Researcher: One arginine catches my eye on this target: it stands at the end of a helix, near a stretch made mostly of small residues such as threonine, alanine and glycine. The protein is a nucleotidyltransferase domain-containing protein from the Rhizobium/Agrobacterium group, and the binder is a nanobody. Here are both chains, each numbered straight through from its first residue, so antibody numbering schemes don't apply.
Target: MTLEERIADAISKAITVTGTMASMDVEILVIGSLAEGRFQEHSDLDFLVRHCPQHLIYAIEGKIEDIVHPFKFDVVYENEIPAHRLDRFTRHAIDARELAERDLPTLGR
Starting binder: QVQLVETGGGLVQPGGSLRLSCTASGFIFDWHPMTWYRQAPGKQRELVAVIGSDGGRTNYTDSVRGRFTISRDNTKNMVYLQMNSLKPEDTAVYYCNVYGNSSWGQGTQVTVSS

Computed backbone of the complex, before any changes:
Amino acid sequence: MTLEERIADAISKAITVTGTMASMDVEILVIGSLAEGRFQEHSDLDFLVRHCPQHLIYAIEGKIEDIVHPFKFDVVYENEIPAHRLDRFTRHAIDARELAERDLPTLGR
Amino acid sequence: QVQLVETGGGLVQPGGSLRLSCTASGFIFDWHPMTWYRQAPGKQRELVAVIGSDGGRTNYTDSVRGRFTISRDNTKNMVYLQMNSLKPEDTAVYYCNVYGNSSWGQGTQVTVSS
């Protein structure tokens, strides 16, 4: 599997995570190297949860794991980020569907 | 697991038309961009068309622009490729796929010959 194929696989799985979470009223964005266009062979999938019903907090990570396997992943919850660090996590956050449109070879921007 | 079934191929004369269909399952269809590719004998599979998840954005490789139209029906989990003004160089096996998926259906053969 080439790096390009691995990136496309990662983005497709991120879309599935985002759609599955949305059906449960969980708002989740992509962050980290995938969002920033610097994804590498050993990169993790990193997610930012902007909204999550209290009864689902942390519980959603099992579903995310099942979807993204075999990628490693990390989940950051926005309301748990100290205010002075918030910009570092949010400035490049992107919806997975929008990320996919950025990377498609023929789609406009 | 992703399943893709292409239909609608056939033999047609130059200048003719065909409509390809793709039934897709095993993923959240209306959240993913969809693609059509084709592969002629001895050549690499090439991108033909893409359609965004809501059907609002489309694009095409230059050789088919203006002749082919990609569309989707999110209520039926289907993608289509309307092929008009067909030329012998359009002869290939046509495949649909979901963006980022590395497995392929059987494809559907399109042959444009007099």

Modeller: That arginine is the target's Arg97. Around it, the site takes in the helix from Ala8 to Ala22, the acidic residues Glu101 and Asp103, and a loop from Leu104 to Gly108. Keep in mind that nobody has made or tested any of these binders; structures and binding effects alike are computed. The starting nanobody is our first template, and a swap joins the template only if predicted binding improves.

Researcher: Start beside the arginine, then. The binder's Trp31, in CDR1, packs against the target's Ile15, Thr18, Gly19, Ala22 and Arg97. Is Trp31→Tyr likely to be harmful to binding?

Modeller: No, it is likely beneficial, so Tyr31 enters the template. The tyrosine is modelled against Ile15, Thr18, Gly19 and Arg97, giving up only Ala22, while the binder's Tyr99 also comes to pack on Asp103. A plausible reason is that a smaller aromatic ring with a polar hydroxyl suits this mix of small, polar and charged residues.

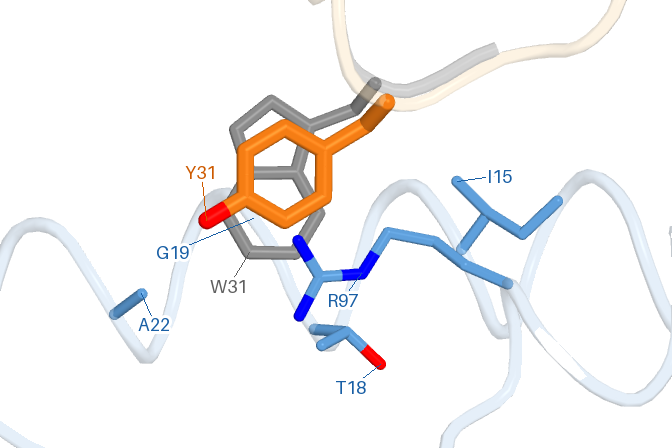
Close-up of Trp31→Tyr, with the old side chain in gray, the new one in orange and the target's Ile15, Thr18, Gly19, Ala22 and Arg97 in blue. Here and below, any dashes link polar atoms that lie close in one sampled model; only those that persist from model to model count as bonds in the text.

Researcher: Next is Tyr99 itself, in CDR3. In the new template it packs on the target's Ala8, Ile11, Ala100, Asp103 and Leu104, hydrogen-bonds to Asp103, and makes a backbone hydrogen bond to Ser12. How would you characterise the effect of Tyr99→Asn?

Modeller: Strongly unfavourable: predicted binding suffers badly, and the template keeps Tyr99. The model finds no placement for Asn99 that can be trusted, so there are no new contacts to read. My inference is that asparagine, small and polar, can't replace an aromatic ring among Ala8, Ile11 and Leu104.

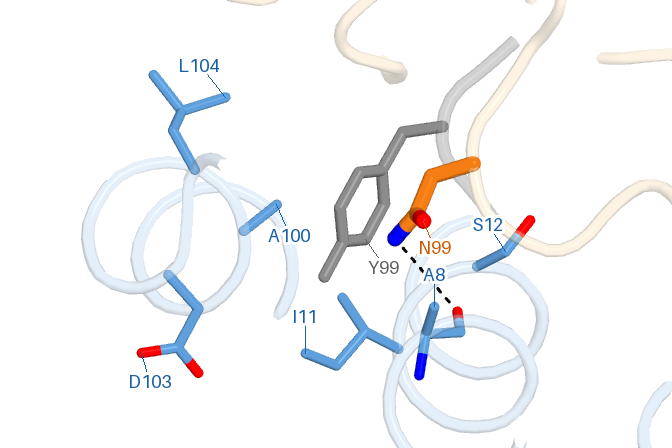
Close-up of Tyr99→Asn beside the target's Ala8, Ile11, Ser12, Ala100, Asp103 and Leu104.

Researcher: Back to CDR1. The side chain of the binder's His32 hydrogen-bonds to the backbone of Ser12 and to Thr16, and it packs on Ile15 and Thr16. Can I order His32→Met without worrying about losing binding?

Modeller: No, binding is expected to drop, so His32 stays. Met32 packs on Ser12 and Ile15 but makes neither hydrogen bond. Elsewhere, the binder's Ile28 gains Thr16 and the backbone of Ser53 gains a hydrogen bond to Glu101, while Tyr99 loses Leu104. Methionine is greasy enough for Ile15, so the missing aromatic ring may be part of the cost.

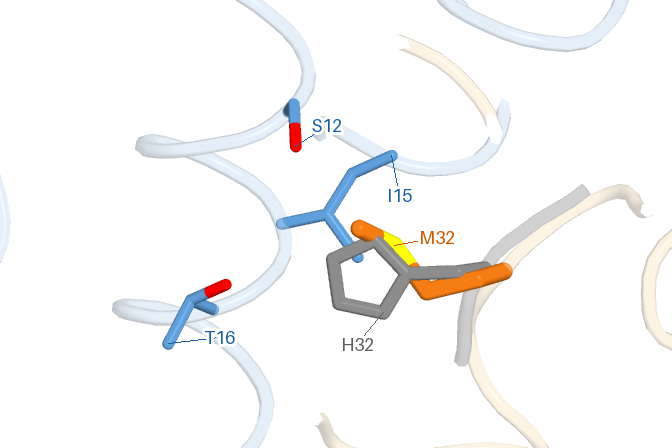
Close-up of His32→Met beside the target's Ser12, Ile15 and Thr16.

Researcher: This step pairs two swaps, Gly52→Val + Ser102→Asn. Gly52, in CDR2, only grazes the target's Glu101, and Ser102, in CDR3, has no lasting contact with the target. Is the pair likely to be harmful?

Modeller: No, likely beneficial, and both swaps join the template. Val52 now packs on Glu101, while Asn102 comes no more than loosely near Met1. Valine offers a side chain where glycine has none, which may help, but the swaps arrive together and the gain can't be assigned to either.

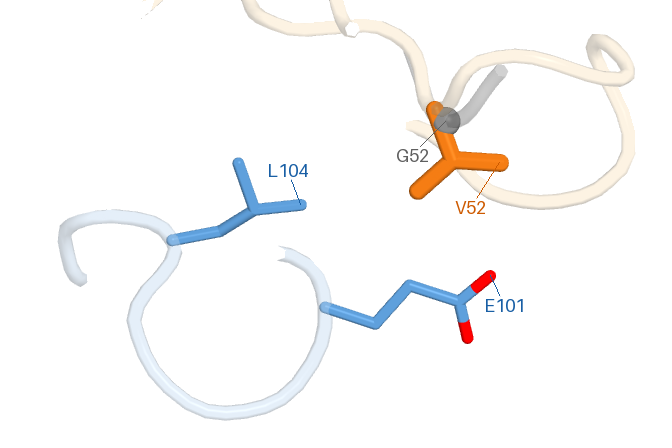
Close-up of Gly52→Val beside the target's Glu101 and Leu104.

Researcher: Tyr99 again, still packed on Ala8, Ile11, Ala100 and Leu104, with its hydrogen bond to Asp103 and its backbone bond to Ser12. What effect would you expect from Tyr99→Ile?

Modeller: Unfavourable: binding is predicted to suffer, and Tyr99 stays. Ile99 packs on Ala8, Ile11 and Ser12 and keeps the backbone hydrogen bond to Ser12, but Ala100, Leu104 and Asp103 are lost to it. Ile28 picks up Thr16, while His32 loses its hydrogen bond there. Isoleucine is greasy but has neither a ring nor a polar group for Asp103, which probably explains the drop.

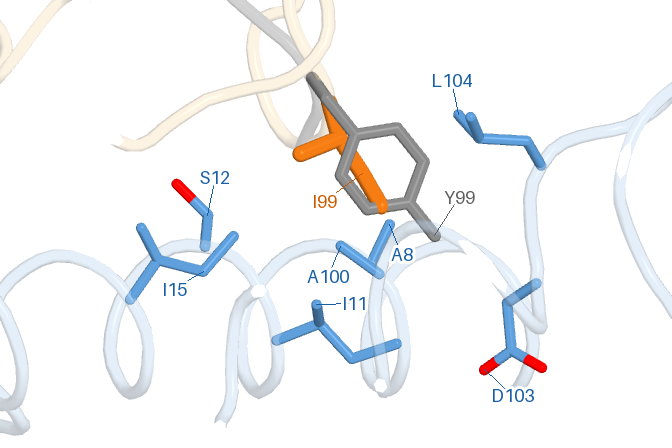
Close-up of Tyr99→Ile beside the target's Ala8, Ile11, Ser12, Ile15, Ala100, Asp103 and Leu104.

Researcher: What about a positive charge near that aspartate? The step is Val52→His + Tyr99→Lys. Val52 packs on Glu101, and Tyr99 has the contacts we just went through. Could I order this pair without fear of losing binding?

Modeller: No, a large loss is predicted, and the template is unchanged. Neither His52 nor Lys99 settles into a pose worth reading. Opposite charges might have drawn Lys99 towards Asp103, but lysine has no aromatic ring to fill Tyr99's place. That is a guess at one contribution, since the two swaps can't be separated.

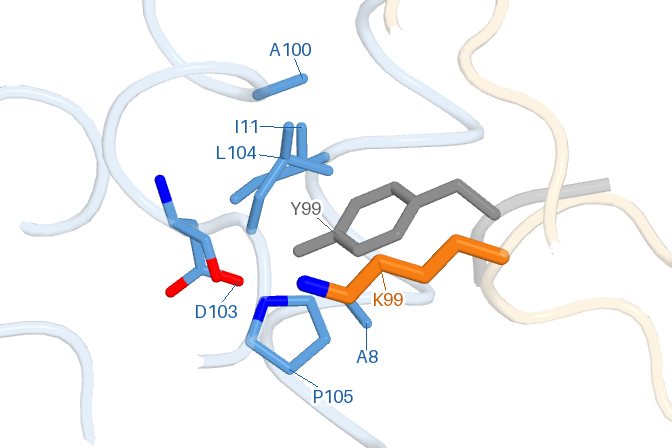
Close-up of Tyr99→Lys, laid onto the earlier design's pose, beside the target's Ala8, Ile11, Ala100, Asp103, Leu104 and Pro105.

Researcher: Now two CDR1 swaps together, Ile28→His + His32→Thr. Ile28 packs on Gly19; His32 packs on Ser12 and Ile15 and hydrogen-bonds to Thr16. Is this likely to be harmful?

Modeller: Yes, very harmful by prediction, so neither swap is kept. His28 looks busy: it packs on Thr16 and Gly19 and hydrogen-bonds to Thr20, both side chain and backbone. Thr32, however, makes only slight contact with Ile15, and the binder's Val50 loses Leu104. Threonine may be too small to cover what histidine covered, though the pairing leaves each swap's share unknown.

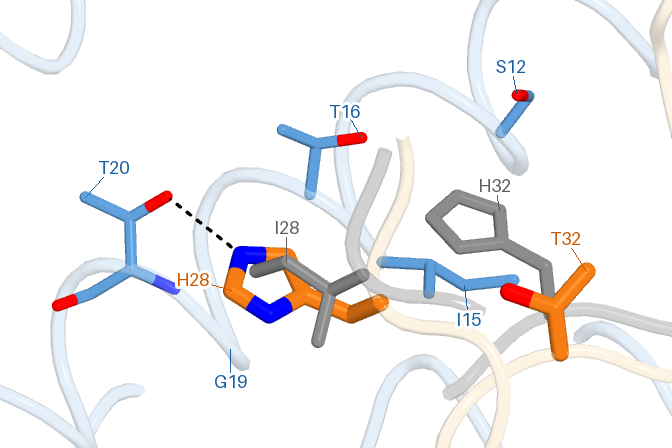
Close-up of Ile28→His + His32→Thr beside the target's Ser12, Ile15, Thr16, Gly19 and Thr20.

Researcher: Here is a subtle one in CDR1: Tyr31→Phe, which removes just a hydroxyl. Tyr31 packs on Ile15, Thr18, Gly19 and Arg97. How does the swap affect binding?

Modeller: Unfavourably: binding is expected to weaken, and Tyr31 remains. Phe31 still packs on Thr18, Gly19 and Arg97 but no longer on Ile15. The hydroxyl seems to be worth keeping in these partly polar surroundings, although the model shows no hydrogen bond from Tyr31 that would account for it.

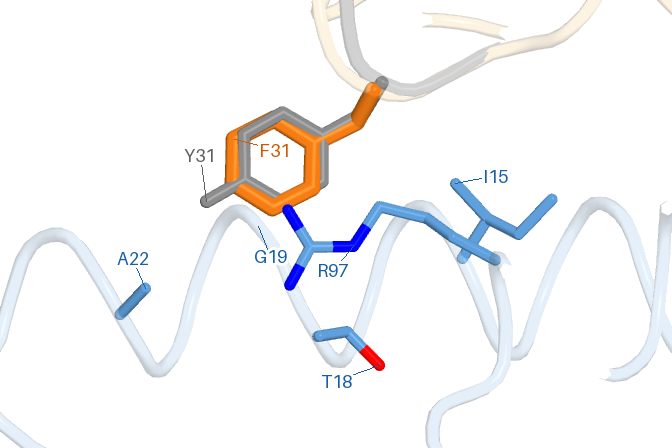
Close-up of Tyr31→Phe beside the target's Ile15, Thr18, Gly19, Ala22 and Arg97.

Researcher: Turn to His32 on its own, with its packing on Ser12 and Ile15 and its hydrogen bond to Thr16. Can I order His32→Glu and expect binding to survive?

Modeller: No, binding likely drops a long way, and His32 holds its place. The model offers no dependable position for Glu32. The likely trouble is a negative charge set against the greasy side chain of Ile15, with no ring to pack there.

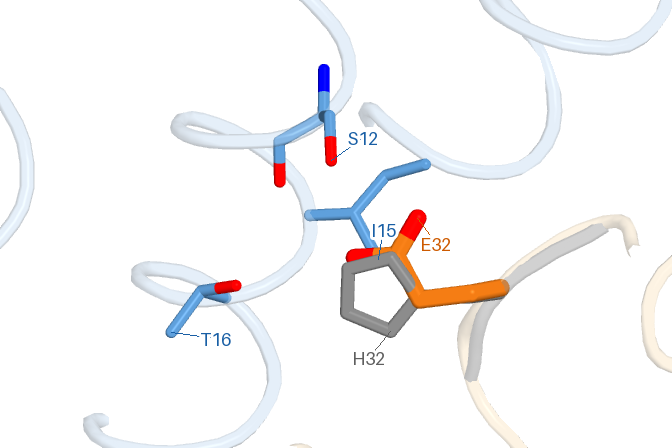
Close-up of His32→Glu, laid onto the earlier design's pose, beside the target's Ser12, Ile15 and Thr16.

Researcher: The next step is Ile28→Gln + Gly100→Tyr. Ile28, in CDR1, packs on Gly19, and Gly100, in CDR3, lightly brushes Ala8, Asp9 and Ser12. Is harm likely?

Modeller: Yes, severe harm is predicted, and the template stands. Neither new residue can be placed with confidence. A bulky tyrosine where glycine sits close to the target might be poorly tolerated, but Ile28 changes too, so this step doesn't show which swap is to blame.

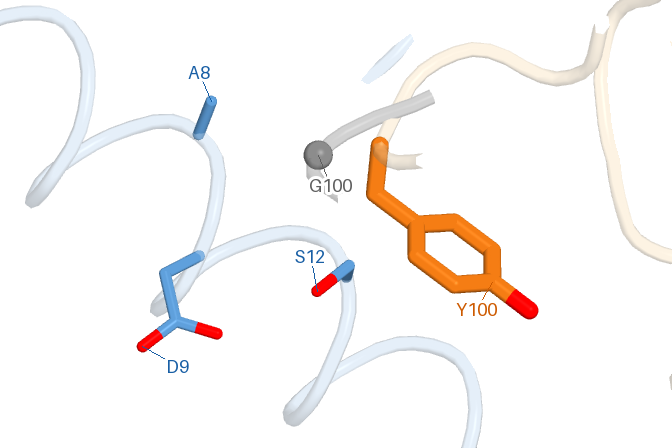
Close-up of Gly100→Tyr beside the target's Ala8, Asp9 and Ser12.

Researcher: Let me return to Tyr99 and cut it down: Tyr99→Ser. The tyrosine still packs on Ala8, Ile11, Ala100 and Leu104 and bonds to Asp103 and, through its backbone, Ser12. What is the effect?

Modeller: Markedly unfavourable, with a large predicted loss; Tyr99 is retained. Ser99 keeps the backbone hydrogen bond to Ser12 and nothing else, while the binder's Arg57 adds packing on Glu101. That backbone bond evidently can't make up for the side chain, and serine is probably just too small to fill the space.

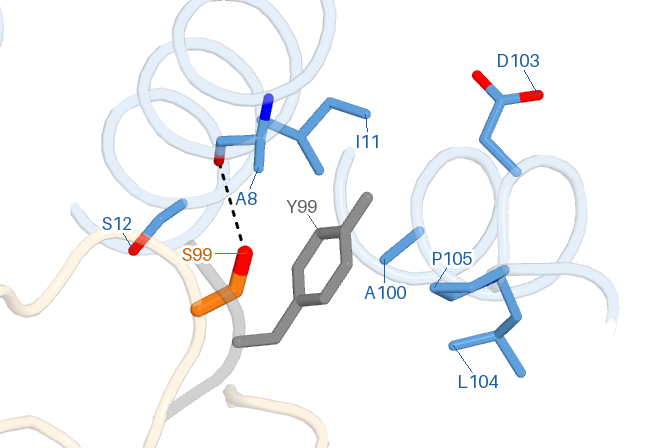
Close-up of Tyr99→Ser beside the target's Ala8, Ile11, Ser12, Ala100, Asp103, Leu104 and Pro105.

Researcher: Gly100 alone, then. It sits in CDR3, just touching Ala8, Asp9 and Ser12, with acidic residues close by. Can I order Gly100→Arg without worrying?

Modeller: No, binding is predicted to fall sharply, so Gly100 stays. Arg100 does pack on Ala8 and form a salt bridge with Asp103. Meanwhile Tyr99 loses both its packing on Ala8 and its backbone hydrogen bond to Ser12, and Val50 loses Leu104. The large arginine probably disturbs its neighbour by more than the new salt bridge repays.

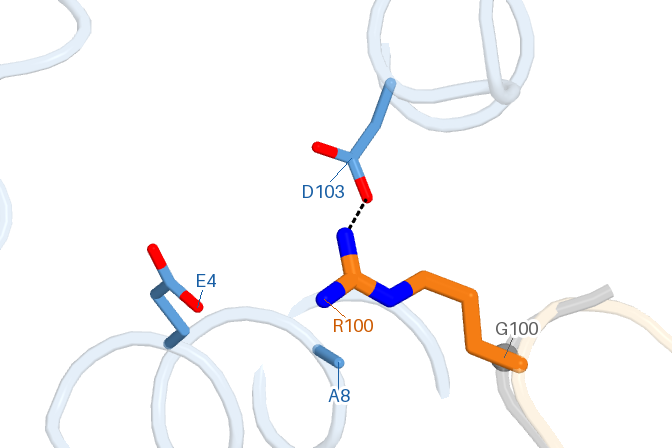
Close-up of Gly100→Arg, with the old binder laid onto the new pose, beside the target's Glu4, Ala8 and Asp103.

Researcher: Pro33 closes this stretch of CDR1 and packs on the target's Leu104. Is Pro33→Asn likely to harm binding?

Modeller: Yes, likely harmful, and the proline is kept. Asn33 still packs on Leu104, while Tyr99 loses Ile11. A polar side chain is a weaker match for greasy Leu104, which may be the reason, though the contacts alone explain little here.

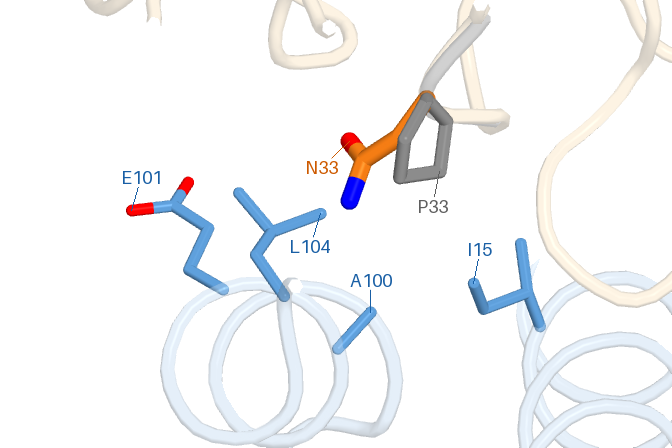
Close-up of Pro33→Asn beside the target's Ile15, Ala100, Glu101 and Leu104.

Researcher: And Tyr31→Thr, which keeps a hydroxyl but drops the ring? The tyrosine packs on Ile15, Thr18, Gly19 and Arg97. Characterise that one.

Modeller: Strongly unfavourable: a large loss of binding is predicted, and Tyr31 stays. Thr31 has no reliable pose. A hydroxyl without the aromatic ring is apparently not enough to cover this surface.

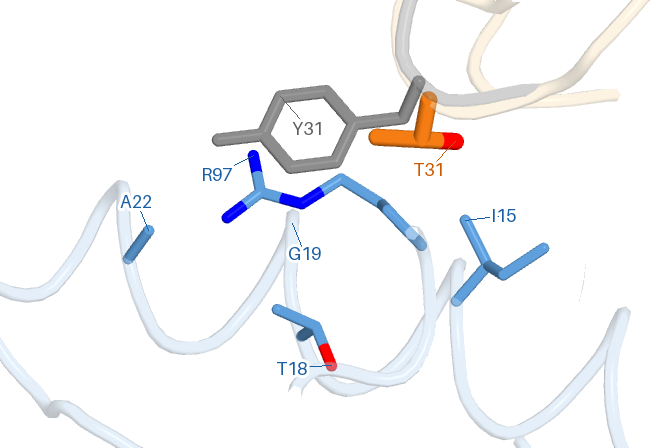
Close-up of Tyr31→Thr beside the target's Ile15, Thr18, Gly19, Ala22 and Arg97.

Researcher: Now His32→Phe, which keeps a ring but forfeits the hydrogen bond to Thr16. The histidine also packs on Ser12 and Ile15. Can I order it safely?

Modeller: Yes, binding should improve, and Phe32 enters the template. It packs on the same Ser12 and Ile15 without the bond to Thr16. There are losses elsewhere too: Val50 and Tyr99 both let go of Leu104, and Tyr99 loses its backbone hydrogen bond to Ser12. The contact list therefore doesn't explain the gain; a greasier aromatic ring against Ile15 is the likeliest reason.

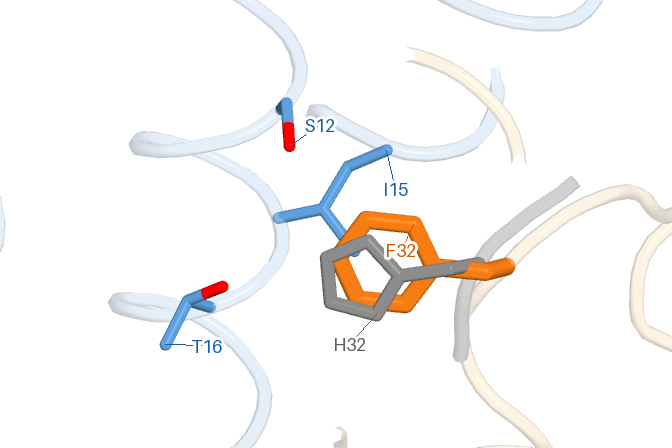
Close-up of His32→Phe beside the target's Ser12, Ile15 and Thr16.

Researcher: In CDR2, Ser53 only skims the target's Arg97. Is Ser53→Ala likely to be harmful?

Modeller: No, likely neutral, and with nothing gained the template keeps Ser53. Ala53 has no lasting contact with the target, while Val50 packs on Leu104 again. Losing a small hydroxyl that was hardly engaged probably matters little.

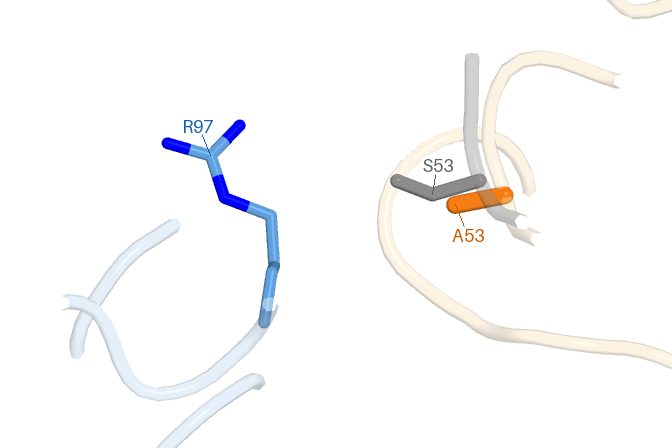
Close-up of Ser53→Ala beside the target's Arg97.

Researcher: Asn59, also in CDR2, looks more involved: its side chain hydrogen-bonds to the backbone of Thr106, and it packs on Thr106 and Leu107. What would Asn59→Ser do?

Modeller: The prediction is neutral: binding is essentially unaltered, and Asn59 stays in the template. Ser59 makes the same hydrogen bond and the same packing contacts, and Tyr99 adds Ser12 and Leu104. Serine is small and polar like asparagine, which probably lets it do the same job.

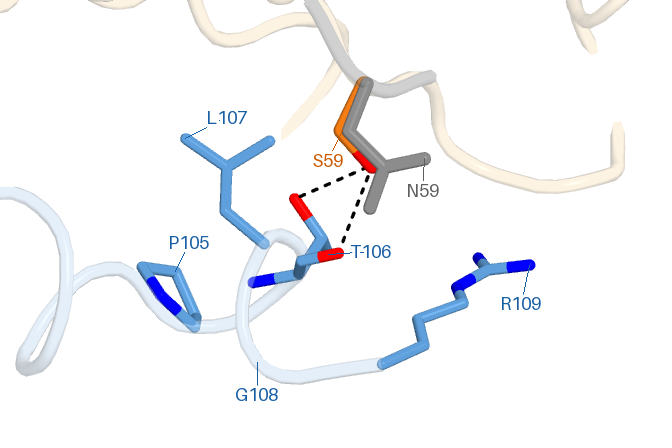
Close-up of Asn59→Ser beside the target's Pro105, Thr106, Leu107, Gly108 and Arg109.

Researcher: One step puts two original residues back: Tyr31→Trp + Val52→Gly. Tyr31 packs on Ile15, Thr18, Gly19 and Arg97, and Val52 packs on Glu101. Can I order that without losing binding?

Modeller: No, binding is predicted to drop heavily, and neither swap is taken. Trp31 packs on Thr18, Gly19, Ala22 and Arg97 but not Ile15, and Gly52 scarcely meets Glu101. Lost packing at both places may contribute, but the step can't divide the blame.

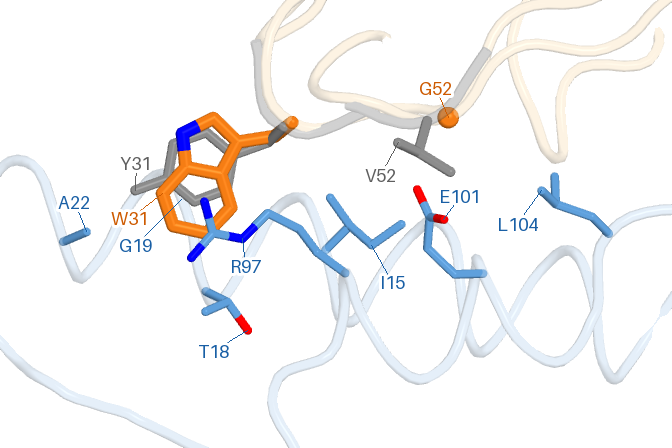
Close-up of Tyr31→Trp + Val52→Gly beside the target's Ile15, Thr18, Gly19, Ala22, Arg97, Glu101 and Leu104.

Researcher: That was the last step. Where does the template end up?

Modeller: It carries Trp31→Tyr, His32→Phe, Gly52→Val and Ser102→Asn, and its predicted binding is far better than the starting design's.
Final binder: QVQLVETGGGLVQPGGSLRLSCTASGFIFDYFPMTWYRQAPGKQRELVAVIVSDGGRTNYTDSVRGRFTISRDNTKNMVYLQMNSLKPEDTAVYYCNVYGNNSWGQGTQVTVSS

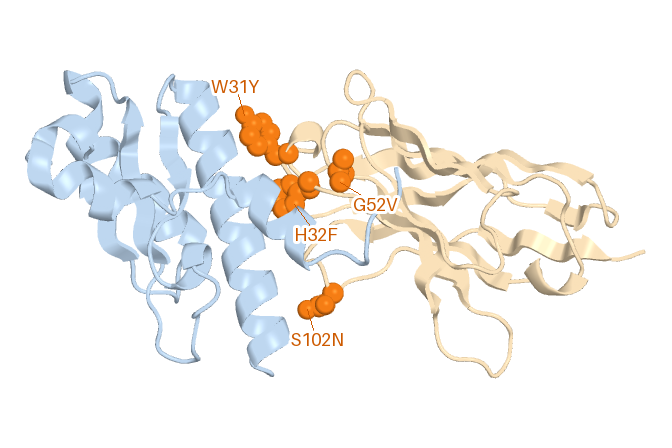
The whole final complex, with the target in pale blue, the binder in pale orange and the side chains that differ from the start as orange spheres.

Researcher: So what does this target want from a binder?

Modeller: The predictions favor aromatic side chains at three binder positions. At 99, tyrosine reaches Ala8, Ile11, Ala100 and Asp103; asparagine, isoleucine and serine each fare worse alone, so both the ring and the polar group appear to count. At 31, tyrosine serves the patch around Thr18, Gly19 and Arg97 better than phenylalanine or threonine, and it improves on the original tryptophan. At 32, a greasy ring against Ser12 and Ile15 is preferred: phenylalanine beats histidine, while methionine and especially glutamate lose ground.

Researcher: And around those three?

Modeller: Keep Gly100 small, since arginine there is costly even with a salt bridge to Asp103. Keep Pro33 near Leu104. Val52 against Glu101 looks useful, but it came in with Asn102, so its own worth is uncertain. Position 59 needs something small and polar for the backbone of Thr106, and asparagine or serine will do; position 53 tolerates alanine. Arg57, which forms a salt bridge with Glu101, and Leu47, which packs on Pro105, were never varied, so their value is inferred from contacts alone. Ile28 changed only alongside other residues, so its role stays open.

Researcher: What should I avoid?

Modeller: Avoid trading the central rings for small, charged or merely greasy side chains, and avoid adding bulk at Gly100. Be wary, too, of counting contacts: some swaps gain hydrogen bonds or a salt bridge and are still predicted to bind far worse, while His32→Phe gives some up and is predicted to bind better.